# Redesigning a nanobody against a Bacteroidota NTF2 fold immunity protein

Target, an NTF2 fold immunity protein from Bacteroidota (possibly a single domain): MSKKETLVNPNPEIDGYISNAETAIKIAEAVWLPIYGEGIYNKKPFKAELKDSIWVVEGTVSPDKLGGAPYLRIQKKDGKILEVTHFQ

Starting nanobody, numbered sequentially along the chain: QVQLQESGGGLVQPGGSLRLSCAASGSLSSIFLMGWYRQTPGNQRELVATIMALGSTNYADSLKGRFTISRENAENTVYLQMNSLKPEDTAIYYCKYVAVKGGNSQEHYWGQGTQVTVSS

Here is the predicted structure of the unmutated complex.
């Protein structure tokens, strides 16, 4: 390599490996899909917020009256999955 | 044990407004969803509105525009603002909390109910 590339997340051990909401959402989708199936994509948009170094990720409740939305909490530092559920 | 208590119900004239609130006794963590349901005699409880941890809301189609759900995160309190009330809105209103426990377990909590009566 003839030139040095600048890393987007240069200190992941300090700043956490899950550095932004978009990454948290992608991980949540990958976790939800094999559990709940492709129906999760009827629950967009997906939202993520960081609270006390934990990403909270959730979908949008469907207009269907029996539907819920998927939910996940994951640690920013290392991706440890704390909670996964779906409102039924 | 956690118990939910509704307040703000009562008798109101058609066209009036009420604001329901719901508070939990005891400690709840990881509250995934809060909501309001209502029930008339001889019928099943029906969804009025829900709100998720990050503020995503859902309303019964017939109630859109008249009712607004909100939550106070610091106190884990849920509210239902009911405007333009009609006699058809007369029901017992129940709050509901869903908490996540143990990774993927849900615990469902219901309030005791508060009567709303819309009558001239």
């Amino acid at each position: 390599m003839s030139k040095k590339e600048t890393l987007v997340n240069p200190n992941p051990e300090i700043d956490g490996y899950i550095s932004n909401a978009e990454t948290a959402i992608k991980i949540a989708e990958a976790v939800w899909l094999p559990i709940y199936g492709e129906g999760i994509y009827n629950k967009k948009p997906f939202k993520a917020e960081l609270k006390d170094s934990i990403w909270v990720v959730e979908g949008t409740v469907s207009p269907d009256k029996l539907g819920g939305a998927p939910y996940l909490r994951i640690q920013k530092k290392d991706g440890k999955i704390l909670e996964v559920t779906h409102f039924q | 044990q956690v118990q939910l208590q509704e307040s703000g119900g009562g008798l109101v004239q058609p066209g009036g407004s009420l604001r329901l609130s719901c508070a939990a006794s005891g400690s709840l963590s990881s509250i995934f969803l809060m909501g309001w349901y209502r029930q008339t005699p001889g019928n099943q409880r029906e969804l009025v509105a829900t709100i998720m941890a990050l503020g995503s809301t859902n309303y019964a189609d017939s109630l859109k525009g008249r009712f607004t759900i909100s939550r106070e995160n610091a106190e884990n309190t849920v509210y239902l603002q009911m405007n333009s009330l009609k006699p058809e809105d007369t029901a017992i209103y129940y709050c509901k909390y869903v908490a996540v426990k143990g990774g993927n377990s849900q615990e469902h909590y219901w309030g005791q109910g508060t009567q709303v009566t819309v009558s001239s």

All structures and outcomes here are computed predictions, with no experiment to confirm them.

## 1. I31V

The binder's I31, in CDR1, has no steady contact with the target. Is predicted binding enhanced by I31V?

Result: No, it is essentially unaltered. V31 makes no steady contact either, which probably explains why trimming this side chain matters little. The starting design remains the baseline, the best design so far, on which each candidate is built.

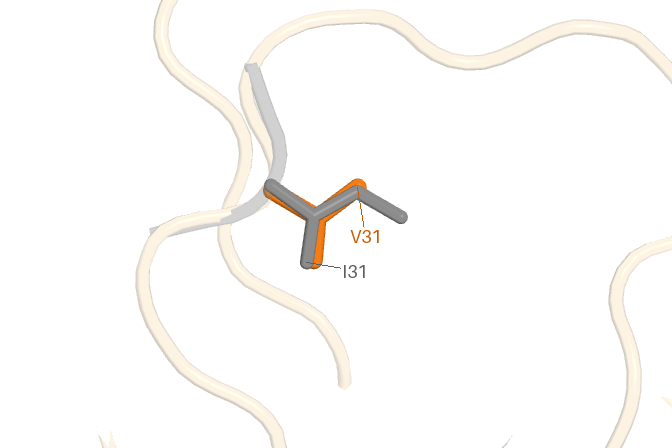
I31V, with no target residue near enough to draw; close-ups show old side chains in gray, new ones in orange and target residues in blue. Throughout, dashed lines are the polar contacts of just the one model drawn; a bond that most other predictions lack is treated as absent in the text.

## 2. G103Y

G103, in CDR3, forms a backbone hydrogen bond with the target's strand residue V84. Is the G103Y variant predicted to hold on more tightly?

Result: Seemingly yes, and it becomes the baseline. Y103 rests against the target's helix residue I35. The binder's G102 and N104 take over the backbone pairing with V84, and N104 also bonds to target T85. The loop appears to gain a hydrophobic contact without giving up the strand.

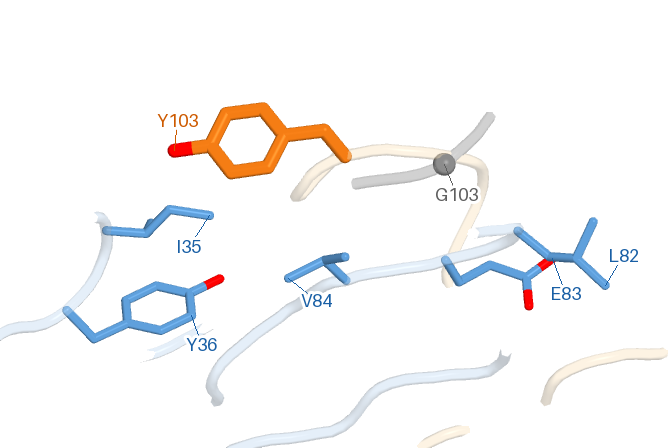
G103Y beside target I35, Y36 and V84.

## 3. S56K+Q106M

S56, in CDR2, hydrogen-bonds to the backbone of target V61, and Q106, in CDR3, to target T85. Is S56K+Q106M a stronger binder in the model?

Result: No, it is predicted to be far weaker and is dropped. The model cannot place it with confidence, so there are no contacts to interpret. Losing either polar anchor could be responsible.

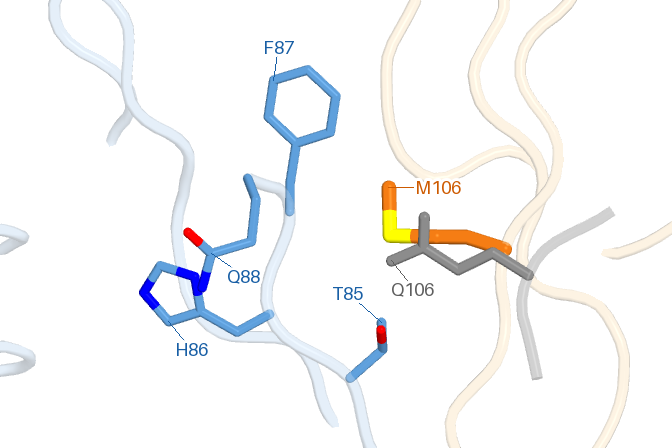
Q106M with target T85, H86 and F87.

## 4. S30P+G102T

S30, in CDR1, hydrogen-bonds to the target's R73 and E83, while G102 pairs with its V84 backbone. Does S30P+G102T enhance computed binding?

Result: No, it is diminished, and the baseline stands. T102 keeps the backbone pairing, but P30 only leans on R73, since proline cannot donate a hydrogen bond. Y103 also leaves target I35, and N104 trades target T85 for Y36. Either substitution may contribute.

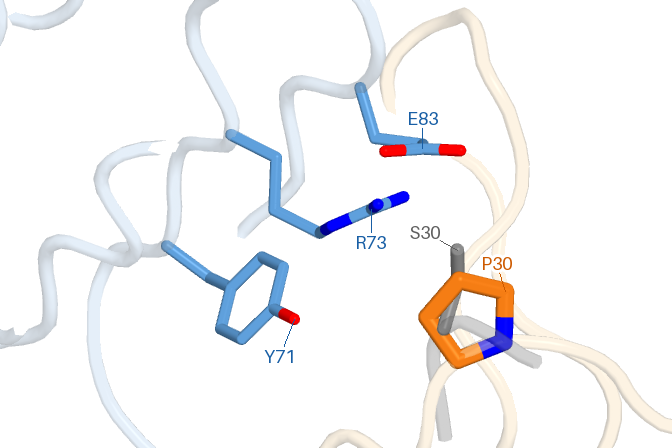
S30P near target Y71, R73 and E83.

## 5. S30Y+Y103E

S30 bonds to target R73 and E83, and Y103 lies against target I35. Is the S30Y+Y103E variant expected to grip more tightly?

Result: Seemingly not; its predicted grip loosens greatly, and it is set aside. The pose shifts, Y30 meets target Y71 instead of its predecessor's partners, and E103 finds no steady contact. A bulky ring may not fit the polar site, and a charge is probably a poor match for isoleucine.

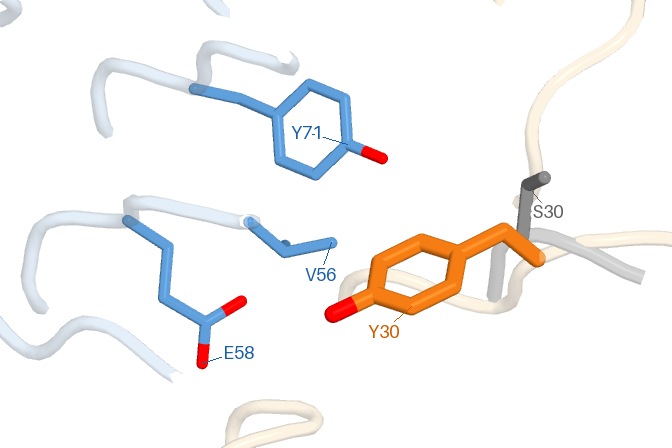
S30Y with target V56, E58 and Y71, the old binder overlaid on the new pose.

## 6. L33P+L54S

L33, in CDR1, touches target F87. L54, in CDR2, nestles among target K47, A48, E49, V56 and E58, with backbone hydrogen bonds to K47 and E58. Is L33P+L54S predicted to be a stronger binder?

Result: No, far weaker, so the baseline stays. No reliable docking arrangement emerges. Proline may distort the backbone, and serine offers little of leucine's nonpolar surface.

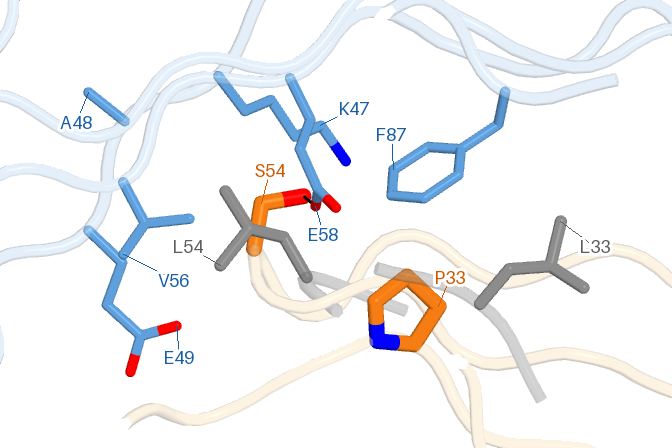
L33P and L54S with target K47, E49, V56, E58 and F87.

## 7. S30N+N58Y+S105N

S30 bonds to target R73 and E83, N58 in CDR2 touches target V61, and S105 in CDR3 has no steady partner. Is modelled binding enhanced by S30N+N58Y+S105N?

Result: Yes, enhanced, and all three carry forward. N30 preserves the hydrogen bonds, and N105 remains unengaged. Y58 covers both V61 and P63 in a target loop. Aromatic rings sit well against proline, making this a plausible source of the gain, though this candidate alone cannot show it.

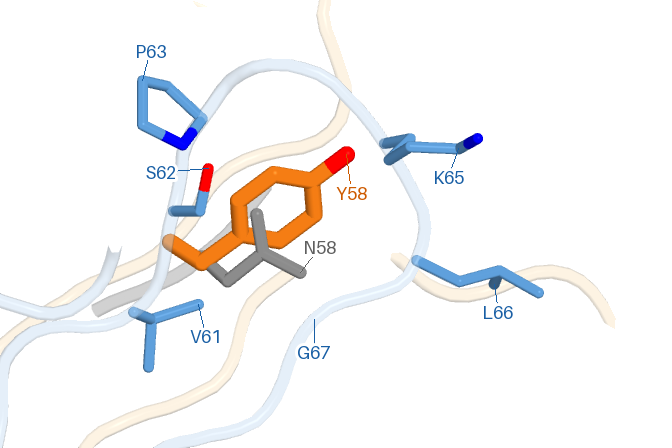
N58Y beside target V61, S62 and P63.

## 8. G55N+N104D

G55, in CDR2, grazes target K47 and E58. N104 pairs with the target's V84 backbone and bonds to its T85. Does the G55N+N104D variant hold on more tightly in the model?

Result: Seemingly yes, giving a new baseline. N55 stays peripheral. D104 keeps the old bonds and also touches and hydrogen-bonds to target Y36, whose hydroxyl suits a carboxylate. The binder's T50 and M52 gain contacts too, so the credit cannot be assigned to one substitution.

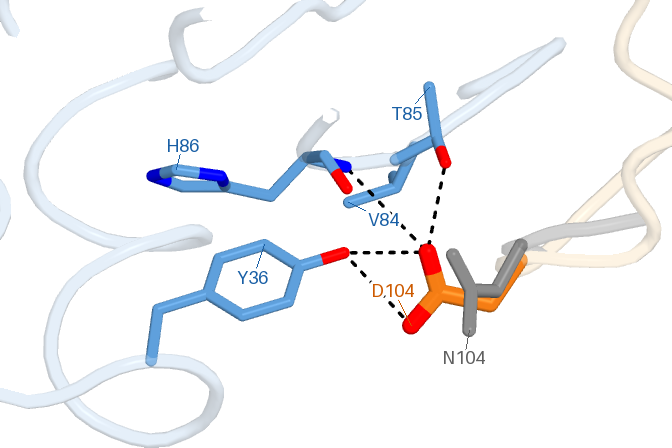
N104D with target Y36, V84 and T85.

## 9. T57Q+K96Y

T57, in CDR2, only brushes target V61, and K96, in CDR3, is just within reach of target F87. Is T57Q+K96Y expected to be a stronger binder?

Result: Yes, stronger in the prediction, and both join the baseline. Q57 merely skims target T60, while Y96 settles against F87. Elsewhere the binder gains contacts with target T60, V84 and H86 and loses those with G67 and G68. The ring-to-ring contact is a likely contributor, though it is not tested alone.

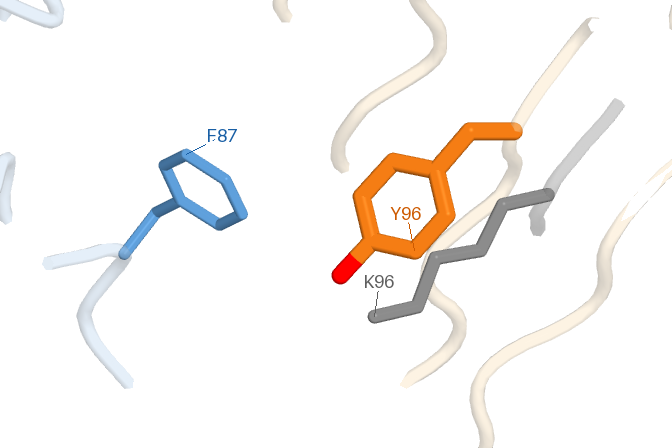
K96Y next to target F87.

## 10. A53K+D104T

A53, in CDR2, bonds through its backbone to target E58. D104 engages target Y36, V84 and T85. Does A53K+D104T enhance predicted binding?

Result: No, it is sharply diminished, and neither is kept. K53 reaches target V56 and Y71 but brings its positive charge close to target R73. T104 loses the aspartate's hydrogen bonds. Repulsion and lost bonds probably outweigh the added contacts.

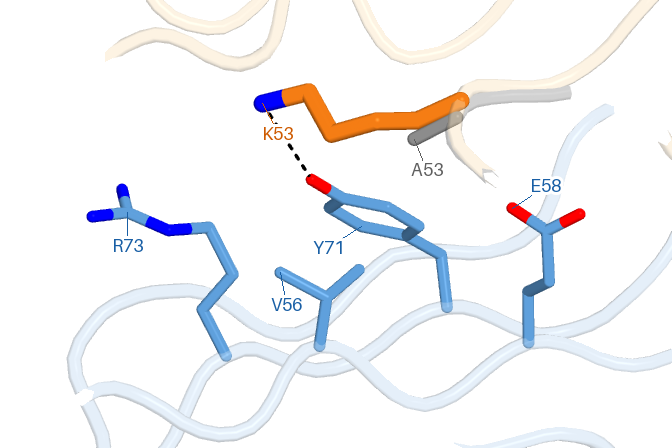
A53K among target V56, E58, Y71 and R73.

## 11. N55G+Y103G+D104N

These substitutions restore starting residues. N55 grazes target K47 and E58, Y103 lies on target I35 and V84, and D104 bonds to target Y36, V84 and T85. Is this variant predicted to hold on more tightly?

Result: Seemingly not; its grip loosens markedly, and the baseline stands. G55 stays marginal, G103 makes backbone bonds to target L82 and V84, and N104 bonds only to T85. Both positions let go of the target's helix, which may explain the drop.

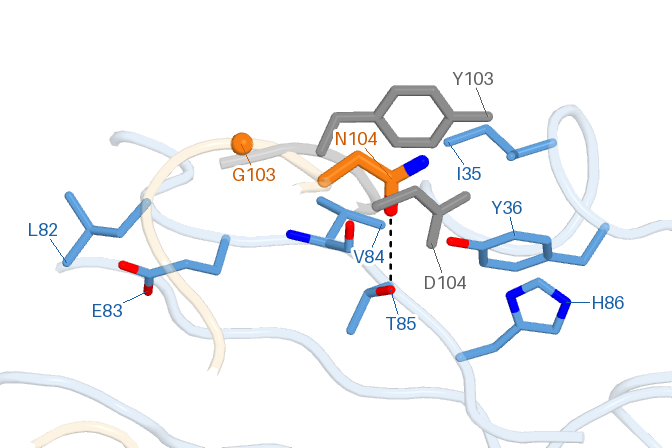
Y103G and D104N with target I35, Y36, L82, V84 and T85.

## 12. N55D+Y103W

N55 sits at the fringe of target K47 and E58, while Y103 covers target I35 and V84. Is N55D+Y103W a stronger binder by prediction?

Result: No, much weaker, and it is discarded. W103 keeps those contacts and adds target Y36. D55 remains peripheral, but neighboring S56 loses its hydrogen bonds to target E58 and G59, bonding to the V61 backbone instead. An acid near E58 may unsettle CDR2, so tryptophan cannot be judged separately.

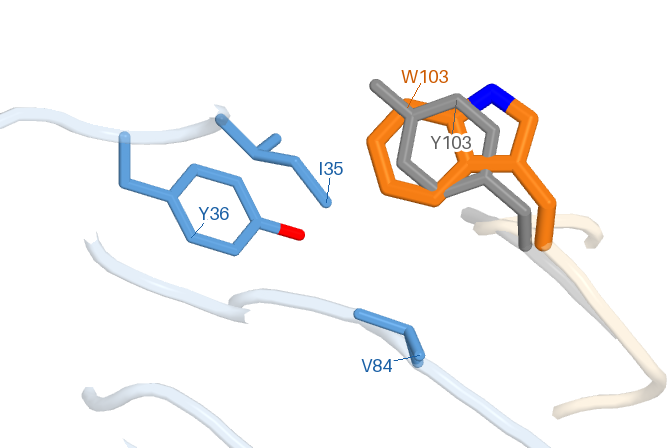
Y103W against target I35, Y36 and V84.

## 13. Y58N

Y58 spans the target's V61 and P63. Is computed binding enhanced by returning to asparagine with Y58N?

Result: No, it is greatly diminished, so tyrosine stays. N58 touches V61 but not P63, while the binder's M52 slips off V61 and D104 no longer presses against target Y36. This single substitution shows that the prediction depends on Y58, probably because its ring covers more of the loop.

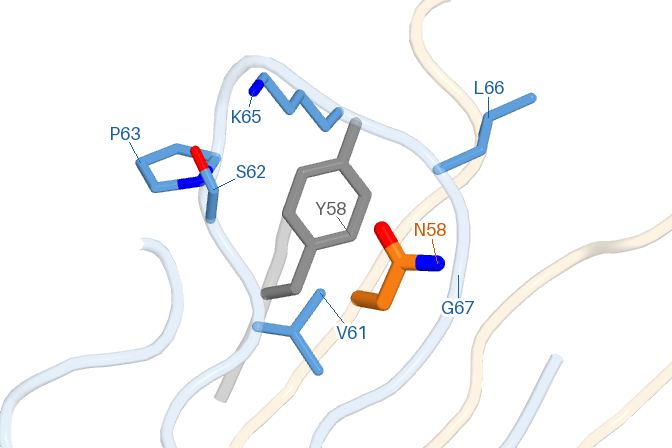
Y58N near target V61, S62 and P63.

## 14. L54N

L54 fills the patch formed by target K47, A48, E49, V56 and E58. Does the L54N variant have a tighter predicted hold?

Result: Seemingly not; its hold is far looser, and leucine stays. The nanobody docks differently, with N54 at target Y17 and D78. Asparagine is close to leucine in size, which suggests that the original patch needs a nonpolar partner despite its charged residues. Their side chains have hydrocarbon stems that leucine can rest on.

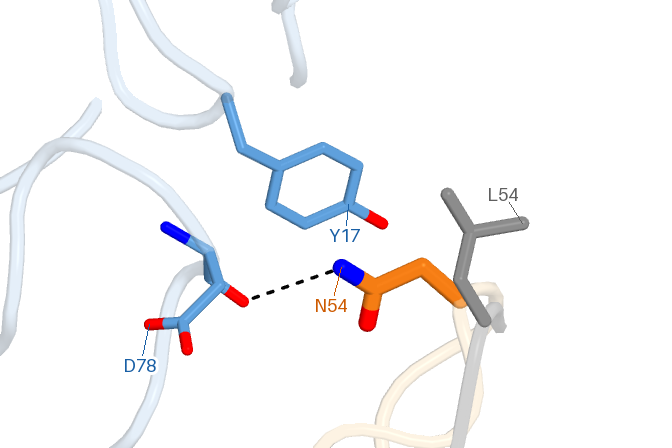
L54N with target Y17 and D78, the old binder overlaid on the new pose.

## 15. N55G+Y96K+D104N

N55 brushes target K47 and E58, Y96 meets target F87, and D104 engages target Y36, V84 and T85. Is the variant with all three starting residues restored expected to bind more strongly?

Result: No, it is predicted to be far weaker and is not adopted. G55 is still marginal, K96 has no steady contact, and N104 keeps V84 and T85 but misses Y36. S56 also loses its bonds to target E58. These losses probably add up.

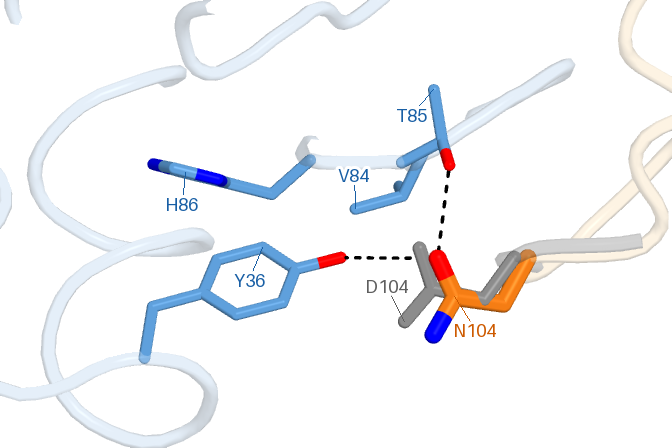
D104N beside target Y36, V84 and T85.

## 16. L33I+Y96T

L33 and Y96 both lie against the target's F87. Does L33I+Y96T enhance modelled binding?

Result: No, it is heavily diminished, and the baseline holds. I33 still touches F87, but T96 appears too short to reach it. CDR2 also loses contacts with target T60, V61 and P63, so the damage may extend beyond one missing ring.

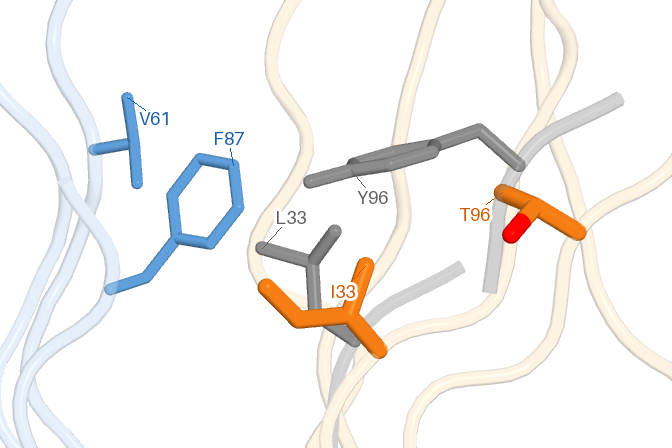
L33I and Y96T with target V61 and F87.

## 17. L33F+N55I

L33 contacts target F87, and N55 lightly touches target K47 and E58. Is the L33F+N55I variant predicted to grip more tightly?

Result: Seemingly not; its grip slackens greatly, and neither substitution is kept. F33 still meets F87, and I55 only grazes E58. The binder's F32, M52 and S56 lose interactions with target H86, Y71 and E58, respectively. The new side chains may displace their neighbors, but the contacts do not reveal which is responsible.

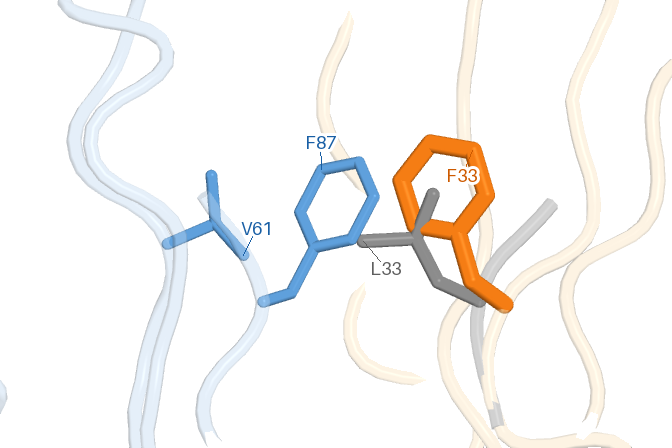
L33F near target V61 and F87.

## 18. Y58N+Y103S

Y58 covers target V61 and P63, and Y103 covers target I35 and V84. Is Y58N+Y103S a stronger binder in the model?

Result: No, it is predicted to be much weaker and is dropped. N58 just skims target S62 and P63, while S103 bonds to the V84 backbone and leaves I35. Y58N already causes a large drop alone, so serine's share is unclear.

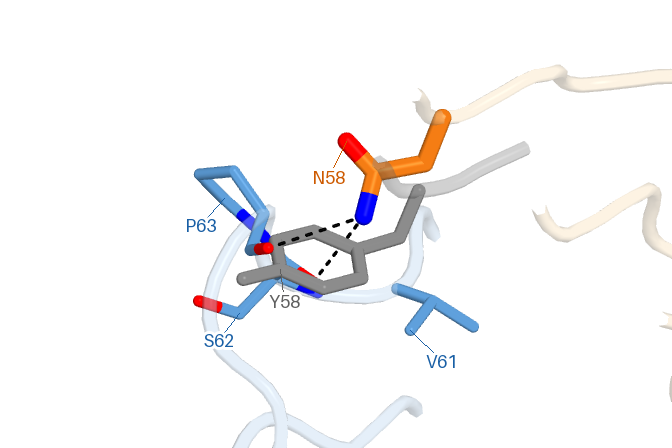
Y58N with target V61, S62 and P63.

## 19. F32S+Y96D+D104E

F32, in CDR1, lies across target Y71, T85, H86 and F87. Y96 also meets F87, and D104 engages target Y36, V84 and T85. Is predicted binding enhanced by F32S+Y96D+D104E?

Result: No, it is strongly diminished, leaving the baseline unchanged. E104 preserves the aspartate's contacts, but S32 reaches only Y71 and F87, and D96 has no steady partner. N30 also loses its bonds to target R73 and E83. Removing the aromatic rings is the likelier cause.

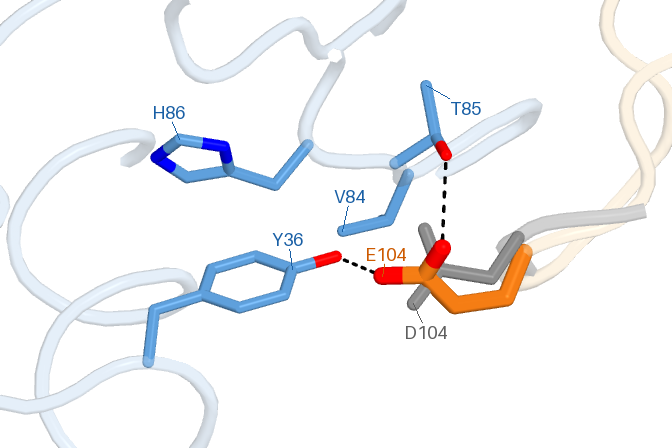
D104E beside target Y36, V84 and T85.

## What this target wants from a binder

The best design is candidate 9, carrying S30N+G55N+T57Q+N58Y+K96Y+G103Y+N104D+S105N. Its interface is modelled with confidence, and it is predicted to bind far better than the starting nanobody.

Final sequence: QVQLQESGGGLVQPGGSLRLSCAASGSLSNIFLMGWYRQTPGNQRELVATIMALNSQYYADSLKGRFTISRENAENTVYLQMNSLKPEDTAIYYCYYVAVKGYDNQEHYWGQGTQVTVSS

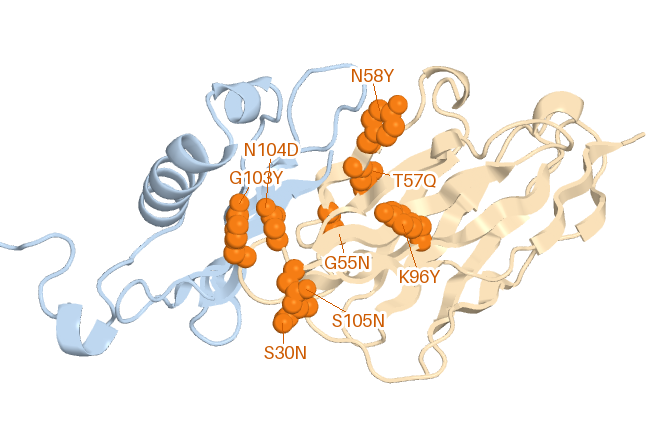
The final complex, with the target in pale blue, the binder in pale orange and side chains that differ from the start as orange spheres.

The predictions favor nonpolar and aromatic side chains at several separate patches. Single substitutions support the binder's L54 on the target strands around K47 and V56, Y58 on the target's V61 and P63, and Y103 on its I35. Combined substitutions suggest keeping F32, L33 and Y96 around target F87. The binder's M52, V98 and V100 also line the interface but are never varied.

Around these contacts, the predictions favor well-placed hydrogen bonds. Position 30 suits a small polar residue, serine or asparagine, facing target R73 and E83. Position 104 appears to suit an acid that reaches target Y36 and T85, while the CDR3 backbone pairs with V84. S56 and Q106 supply further polar anchors.

The predictions argue against asparagine at 54 or 58 and, less directly, against small or charged replacements for the aromatic residues, proline at 30 or 33, and a positive charge at 53 beside target R73. Extra contacts offer no guarantee, since a side chain can touch more of the target while its neighbors lose their hold.